A helical minibinder for a Y-family polymerase little finger domain

The target is a Chthoniobacterales bacterium protein containing the little finger domain of Y-family DNA polymerases.

Target sequence: MPEFMLDLPVRKLWGIGQVTEQKLETMAVHTCGELQRFSRMELTEHFGKFGLELYDQCRGIDERPVEPDRERKSLSTEETFSTDLETLEECEEKLPELFEELAAEVAQKAATRVITKIFVKLKFSDFNRTTVERAGLPLSLENLRILLAEGFARTGKNVRLLGVGVRFANVPTSEAQLNLL

The site comprises a helical face from Phe99 to Gln108 and two loops, Ala111 to Ile115 and Gly136 to Leu139. The 72-residue binder meets it mainly through its second helix.

Starting design: NHHEERERRIREIIETIITVINVIINLLQQLRDTIRRGGPGAEETAEFLIEQIQNHLVLLIVMLRDLRRALQ

A model of the two together, with the target as the first chain:
């Protein structure tokens, strides 16, 4: 067991967000050394399947390599219009080209990345912005159309910029990237 | 020269297609393993894997269109 793990704050472990950290604080657990006092069963009772990951992580048992901090978090393509678009139909007419550009960029730059969300971004004539994003929808022109309609309905203003994009999972290890030929 | 650049672009598209196909194969393997293992969360994991397979099939279609254009 690495000795530095005993004093390592639990917030430094992978996958711990604010809710998990707050729960660990109510359990009087602030360091990995303190976390090591819990059994696999106890951690599973508190955190479910994630408890098994915590058990291994706090002992320095993690086969995942450390990923560079410069991993891409999202990829998008956008267009600013010389004349603002007035209708949803005008916006929908722009979507196919943006979608194909996005998909090609993802294939070329991020083919092995896990996509967690798709999104549509709008900027309006008054410089206000909105982003509509959704987990659980595959990347498709039809699903981007749904998000576009939702974002367009948020205001009655004309559309100056339309963008489409994807968000990637945080990639803590090479196992989140697939082996390739 | 123009012919060498065209051929280089075609090779890059083909390599990207192979990469995307290998990702799909790996996701299918993970899906099979998830189904065989079962248990709590297996359905949610399987739905997520299917979503990822769908995403990569979309990428594949776009890259095949790019290849078709490059060959014309």
């Amino acid at each position: 067991m690495p000795e530095f793990m005993l004093d390592l704050p639990v917030r430094k472990l992978w996958g711990i967000g604010q809710v998990t950290e707050q729960k660990l604080e109510t359990m009087a657990v602030h360091t990995c050394g303190e976390l090591q006092r819990f059994s696999r069963m106890e951690l599973t009772e508190h955190f479910g399947k994630f408890g098994l990951e915590l058990y291994d992580q706090c002992r320095g048992i993690d086969e995942r390599p450390v990923e560079p901090d410069r991993e891409r978090k999202s990829l998008s393509t956008e267009e600013t219009f010389s004349t603002d678009l007035e209708t949803l139909e005008e916006c929908e007419e722009k979507l196919p080209e943006l979608f194909e550009e996005l998909a090609a960029e993802v294939a070329q730059k991020a083919a092995t990345r896990v996509i967690t969300k798709i999104f549509v971004k709008l900027k309006f004539s008054d410089f206000n912005r909105t982003t509509v994003e959704r987990a659980g929808l595959p990347l498709s022109l039809e699903n981007l159309r749904i998000l576009l309609a939702e974002g367009f309905a948020r205001t009655g203003k004309n559309v100056r910029l339309l963008g489409v994009g994807v968000r990637f999972a945080n990639v803590p290890t090479s196992e989140a990237q697939l082996n390739l030929l | 020269n123009h012919h060498e650049e065209r051929e280089r672009r075609i090779r890059e598209i083909i390599e990207t297609i192979i990469t995307v196909i290998n990702v799909i194969i790996n996701l299918l393997q993970q899906l099979r393993d998830t189904i065989r293992r079962g248990g709590p969360g297996a359905e949610e994991t399987a739905e997520f894997l299917i979503e990822q397979i769908q995403n990569h099939l979309v990428l594949l279609i776009v890259m095949l269109r790019d290849l078709r254009r490059a060959l014309q």

Residues numbered above 72 are the target's, and lower ones are the binder's unless stated otherwise. Structures are predicted and all outcomes are inferred from them, with nothing measured. Each candidate is compared with the parent sequence, the best design so far.

1. D66L is predicted to be beneficial and is carried forward. Asp66, on the second helix, only grazes Ala104. In a shifted pose, leucine grazes both Ala104 and Glu100. So little contact is gained that the benefit may come from removing a negative charge near Glu100, or from leucine's greater helix propensity.

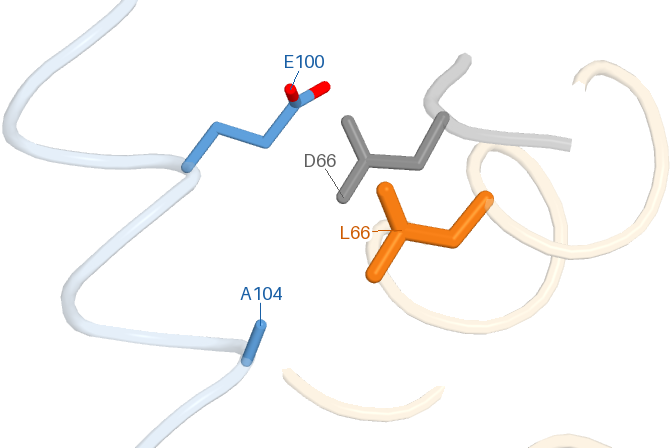
D66L near target Glu100 and Ala104, with the old side chain gray, the new one orange and target residues blue. Only one of the repeated predictions is pictured each time, with dashes for its possible hydrogen bonds; the discussion ignores those that don't recur across predictions.

2. T45R/Q52T/L59Q/V62A is computed to be strongly unfavorable and is discarded. No reliable pose emerges. In the parent sequence, Thr45 has no steady contact, Gln52 hydrogen-bonds to the Ile115 backbone, Leu59 covers Ala103, Val106 and Ala107, and Val62 lies against Phe99, Glu100 and Ala103. Disturbing polar and nonpolar contacts together could explain the result, but no single edit can be blamed.

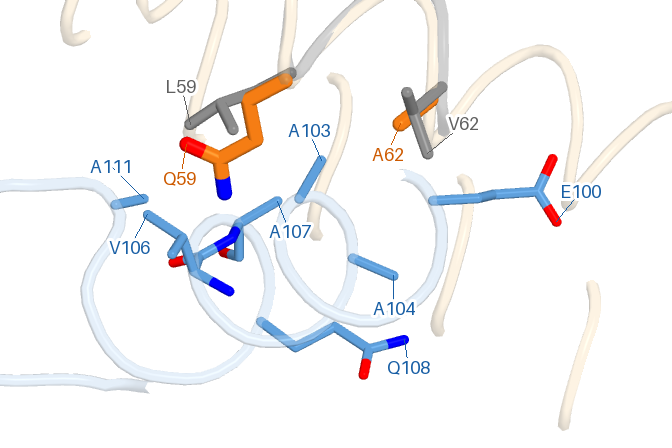
L59Q/V62A laid onto the earlier pose, with target Glu100, Ala103, Val106 and Ala107.

3. Q52L is predicted to be deleterious, so glutamine stays. Leucine still touches Val114 but cannot hydrogen-bond to the Ile115 backbone. The pose shifts, Asn55 loses its packing against Ile115, and the first helix gains contacts with target Gly48 and Lys49. These evidently do not compensate, suggesting that the glutamine amide helps position the binder on the loop.

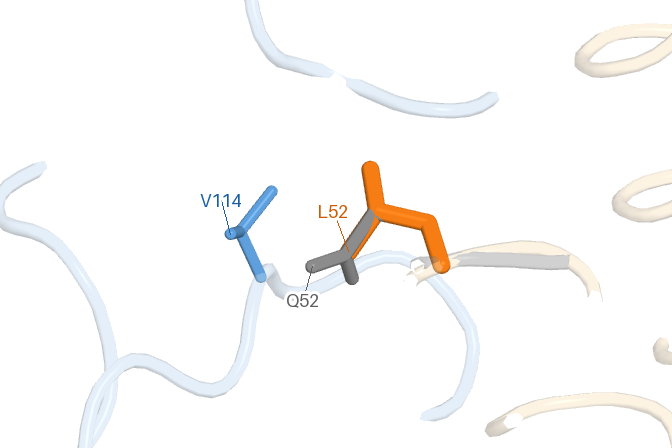
Q52L beside target Val114, with the old binder laid onto the new pose.

4. N26Y/T45K/M63D/R69Y is computed to be unfavorable and is set aside. Met63 rests on Ala104, Ala107 and Gln108, whereas the short aspartate only brushes the alanines. Tyr69 gives up arginine's salt bridge to Glu100. Either loss could matter, and little offsets them: Tyr26 merely skims Leu178 and Leu181, and position 45 remains out of contact.

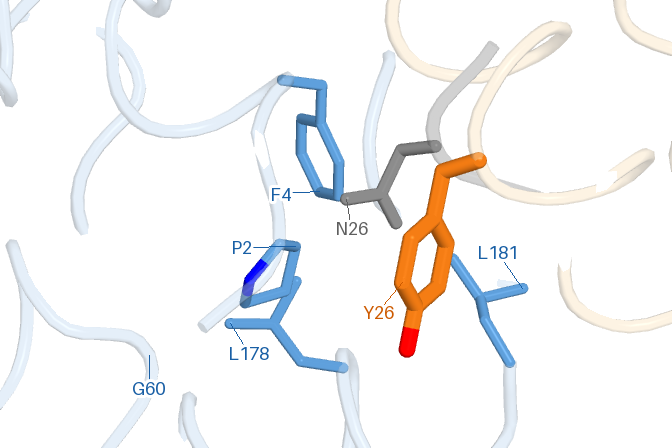
N26Y near target Leu178 and Leu181.

5. L27N/E51V is predicted to be beneficial, giving a new parent sequence. Position 27 has no steady target contact before or after. Glu51 lies against Gly136 and Pro138, and valine keeps the proline contact, while Gln52 loses its packing against Val114. A nonpolar side chain may suit the proline ring better than a carboxylate does, though the two edits are not separated.

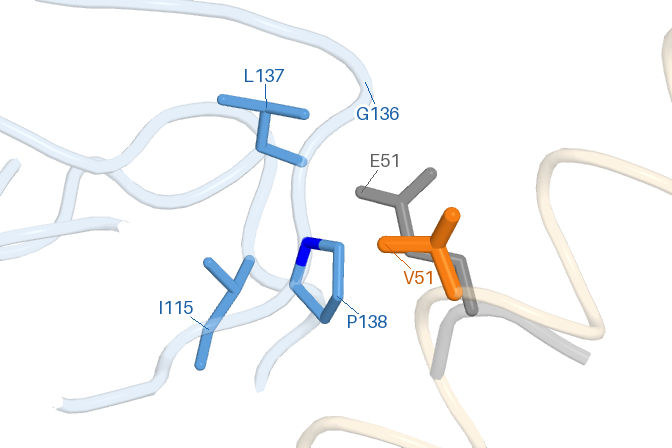
E51V beside target Gly136 and Pro138.

6. For L59V the computed effect is strongly unfavorable, and leucine is retained. Valine touches Ala107 and Ala111 but no longer reaches Ala103 or Val106. The binder shifts, and Thr16 leaves Ala107 and Gln108. Since this lone edit preserves nonpolar character, leucine's length and shape appear to be what the patch requires.

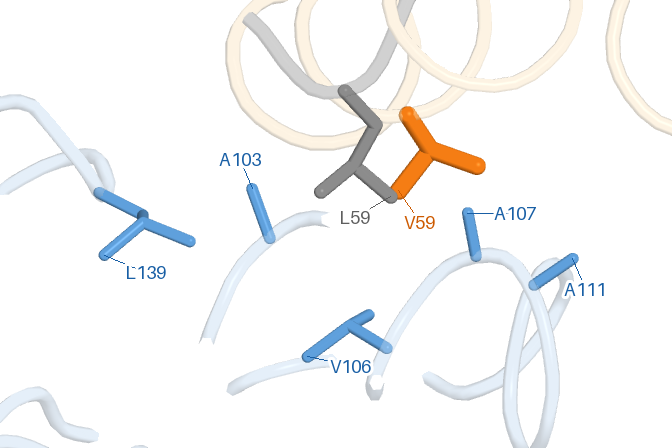
L59V among target Ala103, Val106, Ala107 and Ala111.

7. N22E/V23L/Q52W/N55M is predicted to be strongly deleterious and is dropped. Trp52 spreads over Thr112, Arg113 and Val114, and Met55 only brushes Ile115, so the backbone hydrogen bonds to Ile115 and Leu139 both disappear. Leu23 adds contact with Ala111, Glu22 loses Leu181, and Val51 and Gln54 leave Pro138. Nonpolar bulk seems a poor replacement for amides that pair with the loop backbone.

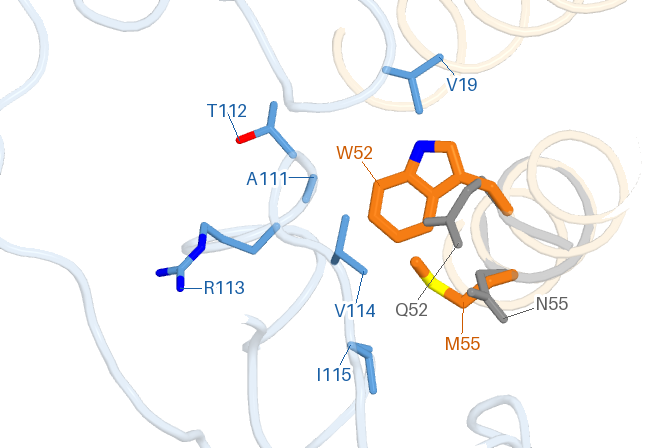
Q52W/N55M along target Thr112 to Ile115, with the old binder laid onto the new pose.

8. V23M/V51I/L59I/R69L is computed to be unfavorable, leaving the parent sequence in place. Met23 keeps Thr112, Ile51 adds Gly136, and Leu69 loses a faint contact with Glu100. Ile59 holds Val106 and Ala107 but trades Ala103 for Ala111, and Thr16 again leaves the target helix. The resemblance to L59V suggests that branching close to the backbone fits poorly here, although other edits may contribute.

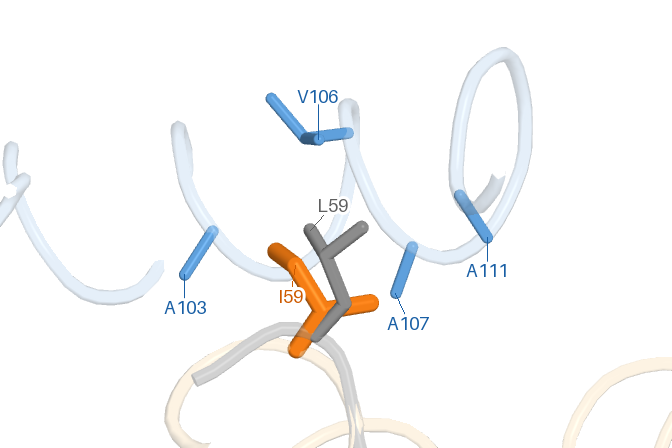
L59I near target Ala103, Val106, Ala107 and Ala111, with the old binder laid onto the new pose.

9. Q52F/H56N/V62K/M63F is predicted to be strongly deleterious and is not kept. The binder adopts a different pose. Phe52 loses the Ile115 hydrogen bond, and Asn56 bonds to the backbone of Arg113 where histidine bonded to that of Ala111. Lys62 and Phe63 abandon the target helix for residues near its C-terminus, including Leu178. The alanine-rich face may not accommodate these larger side chains.

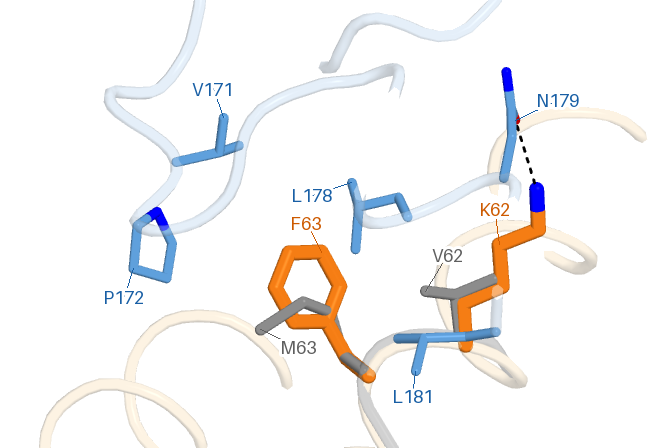
V62K/M63F near target Val171, Pro172, Leu178 and Asn179, with the old binder laid onto the new pose.

10. Q30R is predicted to be neutral and is not adopted. Gln30, on the first helix, has only a glancing contact with Asn179, and arginine has no steady partner. The position appears peripheral.

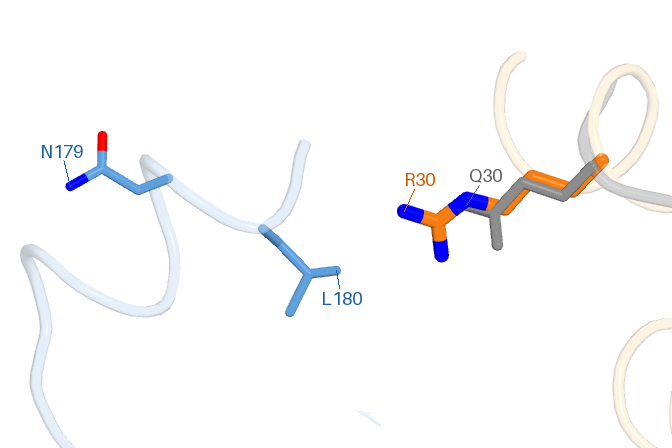
Q30R near target Asn179 and Leu180.

11. E5R/I25T/V58A/M63E is computed to be favorable and becomes the parent sequence. Positions 5 and 25 make no steady target contact. Ala58 only grazes Phe99 and Leu139, where valine sat against Phe99, and Glu63 keeps Ala107 but releases Ala104 and Gln108. The pose shifts and Asn22 leaves Leu181. These thinner contacts do not explain the gain.

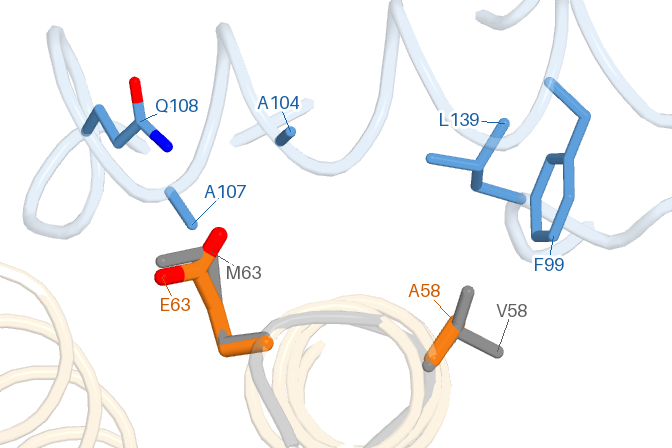
V58A/M63E with target Phe99, Ala104, Ala107, Gln108 and Leu139, the old binder laid onto the new pose.

12. With V23F/L66P the prediction is strongly deleterious, and both edits are rejected. Phe23 touches Thr112 as valine does. Pro66 loses light contacts with Ala104 and Gln108, while Val62 and Arg69 both lose Glu100. Proline lacks the backbone NH that a helix needs, so distortion of the second helix is plausible, though phenylalanine may share responsibility.

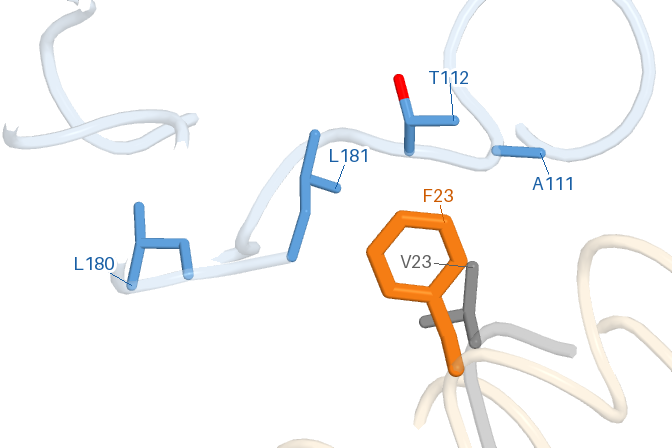
V23F near target Ala111 and Thr112.

13. N26S/E43R/E63M/L71M is predicted to be neutral, and the parent sequence stands. Met63 regains Ala104 and Gln108 alongside Ala107. Ser26 picks up a faint contact with Asn179, and positions 43 and 71 remain away from the target. The broader packing brings no net gain in this combination.

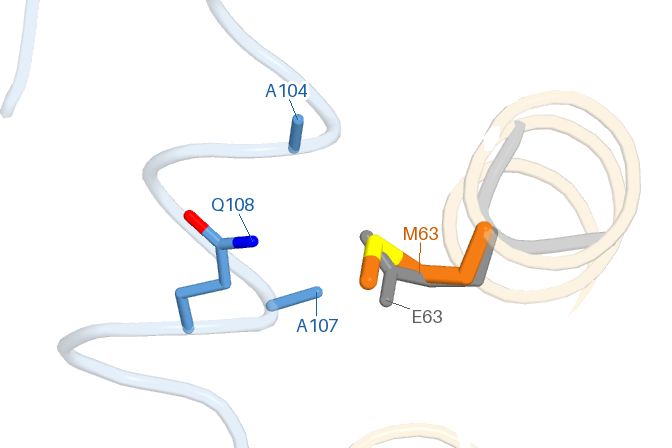
E63M, from the combined candidate, with target Ala104, Ala107 and Gln108.

14. E63M alone is also predicted to be neutral, so glutamate remains. Methionine restores the same contacts, and Val62 reaches Phe99 in a shifted pose. Extra packing at position 63 thus seems dispensable, and the gain in candidate 11 probably owes more to its other edits.

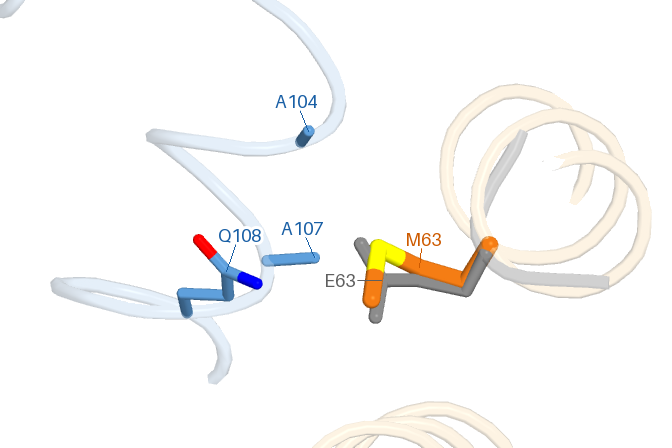
E63M alone, with target Ala104, Ala107 and Gln108.

15. L59K/V62I is computed to be strongly unfavorable and is discarded. The complex has no dependable pose. Lysine puts a charge where Leu59 meets Ala103, Val106 and Ala107, which offer it no counterion. That is the likelier cause, although isoleucine could also crowd Val62's place against Glu100, Ala103 and Ala104.

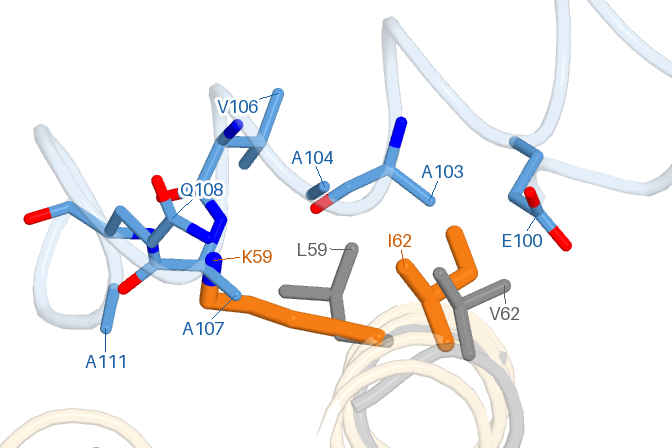
L59K/V62I laid onto the earlier pose, with target Ala103, Ala104, Val106 and Ala107.

16. E63K/R65K is predicted to be deleterious and is not carried forward. Lys63 adds packing against Ala104 and a hydrogen bond to Gln108, and Lys65 preserves arginine's salt bridge to Glu100. However, the pose shifts and Arg69 loses its own bridge to Glu100. That loss may outweigh the additions.

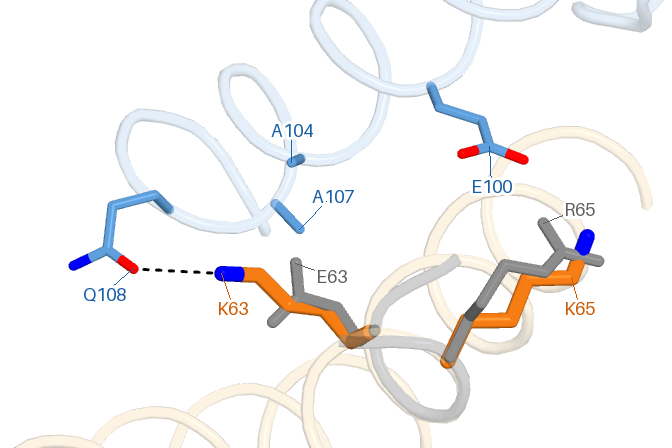
E63K/R65K with target Glu100, Ala104, Ala107 and Gln108.

The best design overall is candidate 11, carrying E5R/I25T/L27N/E51V/V58A/M63E/D66L. It is computed to be far more favorable than the starting design, and its interface is predicted with confidence.

Final design: NHHERRERRIREIIETIITVINVITNNLQQLRDTIRRGGPGAEETAEFLIVQIQNHLALLIVELRLLRRALQ

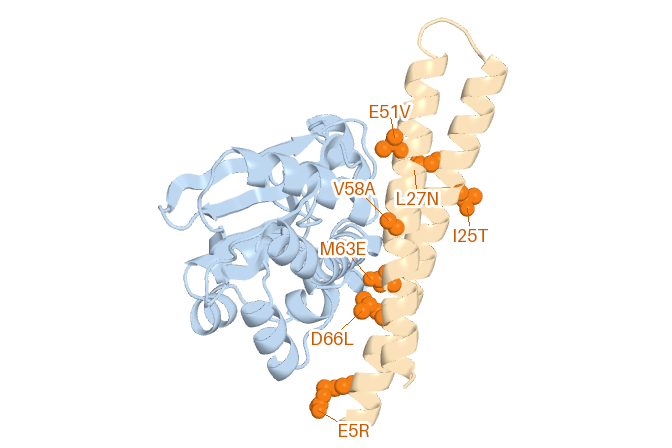
The final complex, with the target pale blue, the binder pale orange and side chains that differ from the start as orange spheres.

Against this target, the predictions favor leucine at position 59, seated on Ala103, Val106 and Ala107, with compact Val62 beside it. Even valine at 59 is strongly unfavorable, and candidates with isoleucine, glutamine or lysine there also fare worse. Along the loops, they favor side chains that hydrogen-bond to backbone: Gln52 to Ile115, Asn55 to Leu139 and His56 to Ala111. Only Gln52 among these is tested alone, and every candidate replacing it loses ground.

Around this core, the favored design sets Val51 against Pro138, Phe48 against Val114, Thr16 against Ala107 and Gln108, and Val23 against Thr112. Arg65 and Arg69 pair with Glu100, and nearby position 66 prefers leucine to aspartate. Position 63 accepts glutamate or methionine about equally. The predictions argue against charge on the nonpolar core, proline within the second helix, and trading backbone hydrogen bonds for bulk.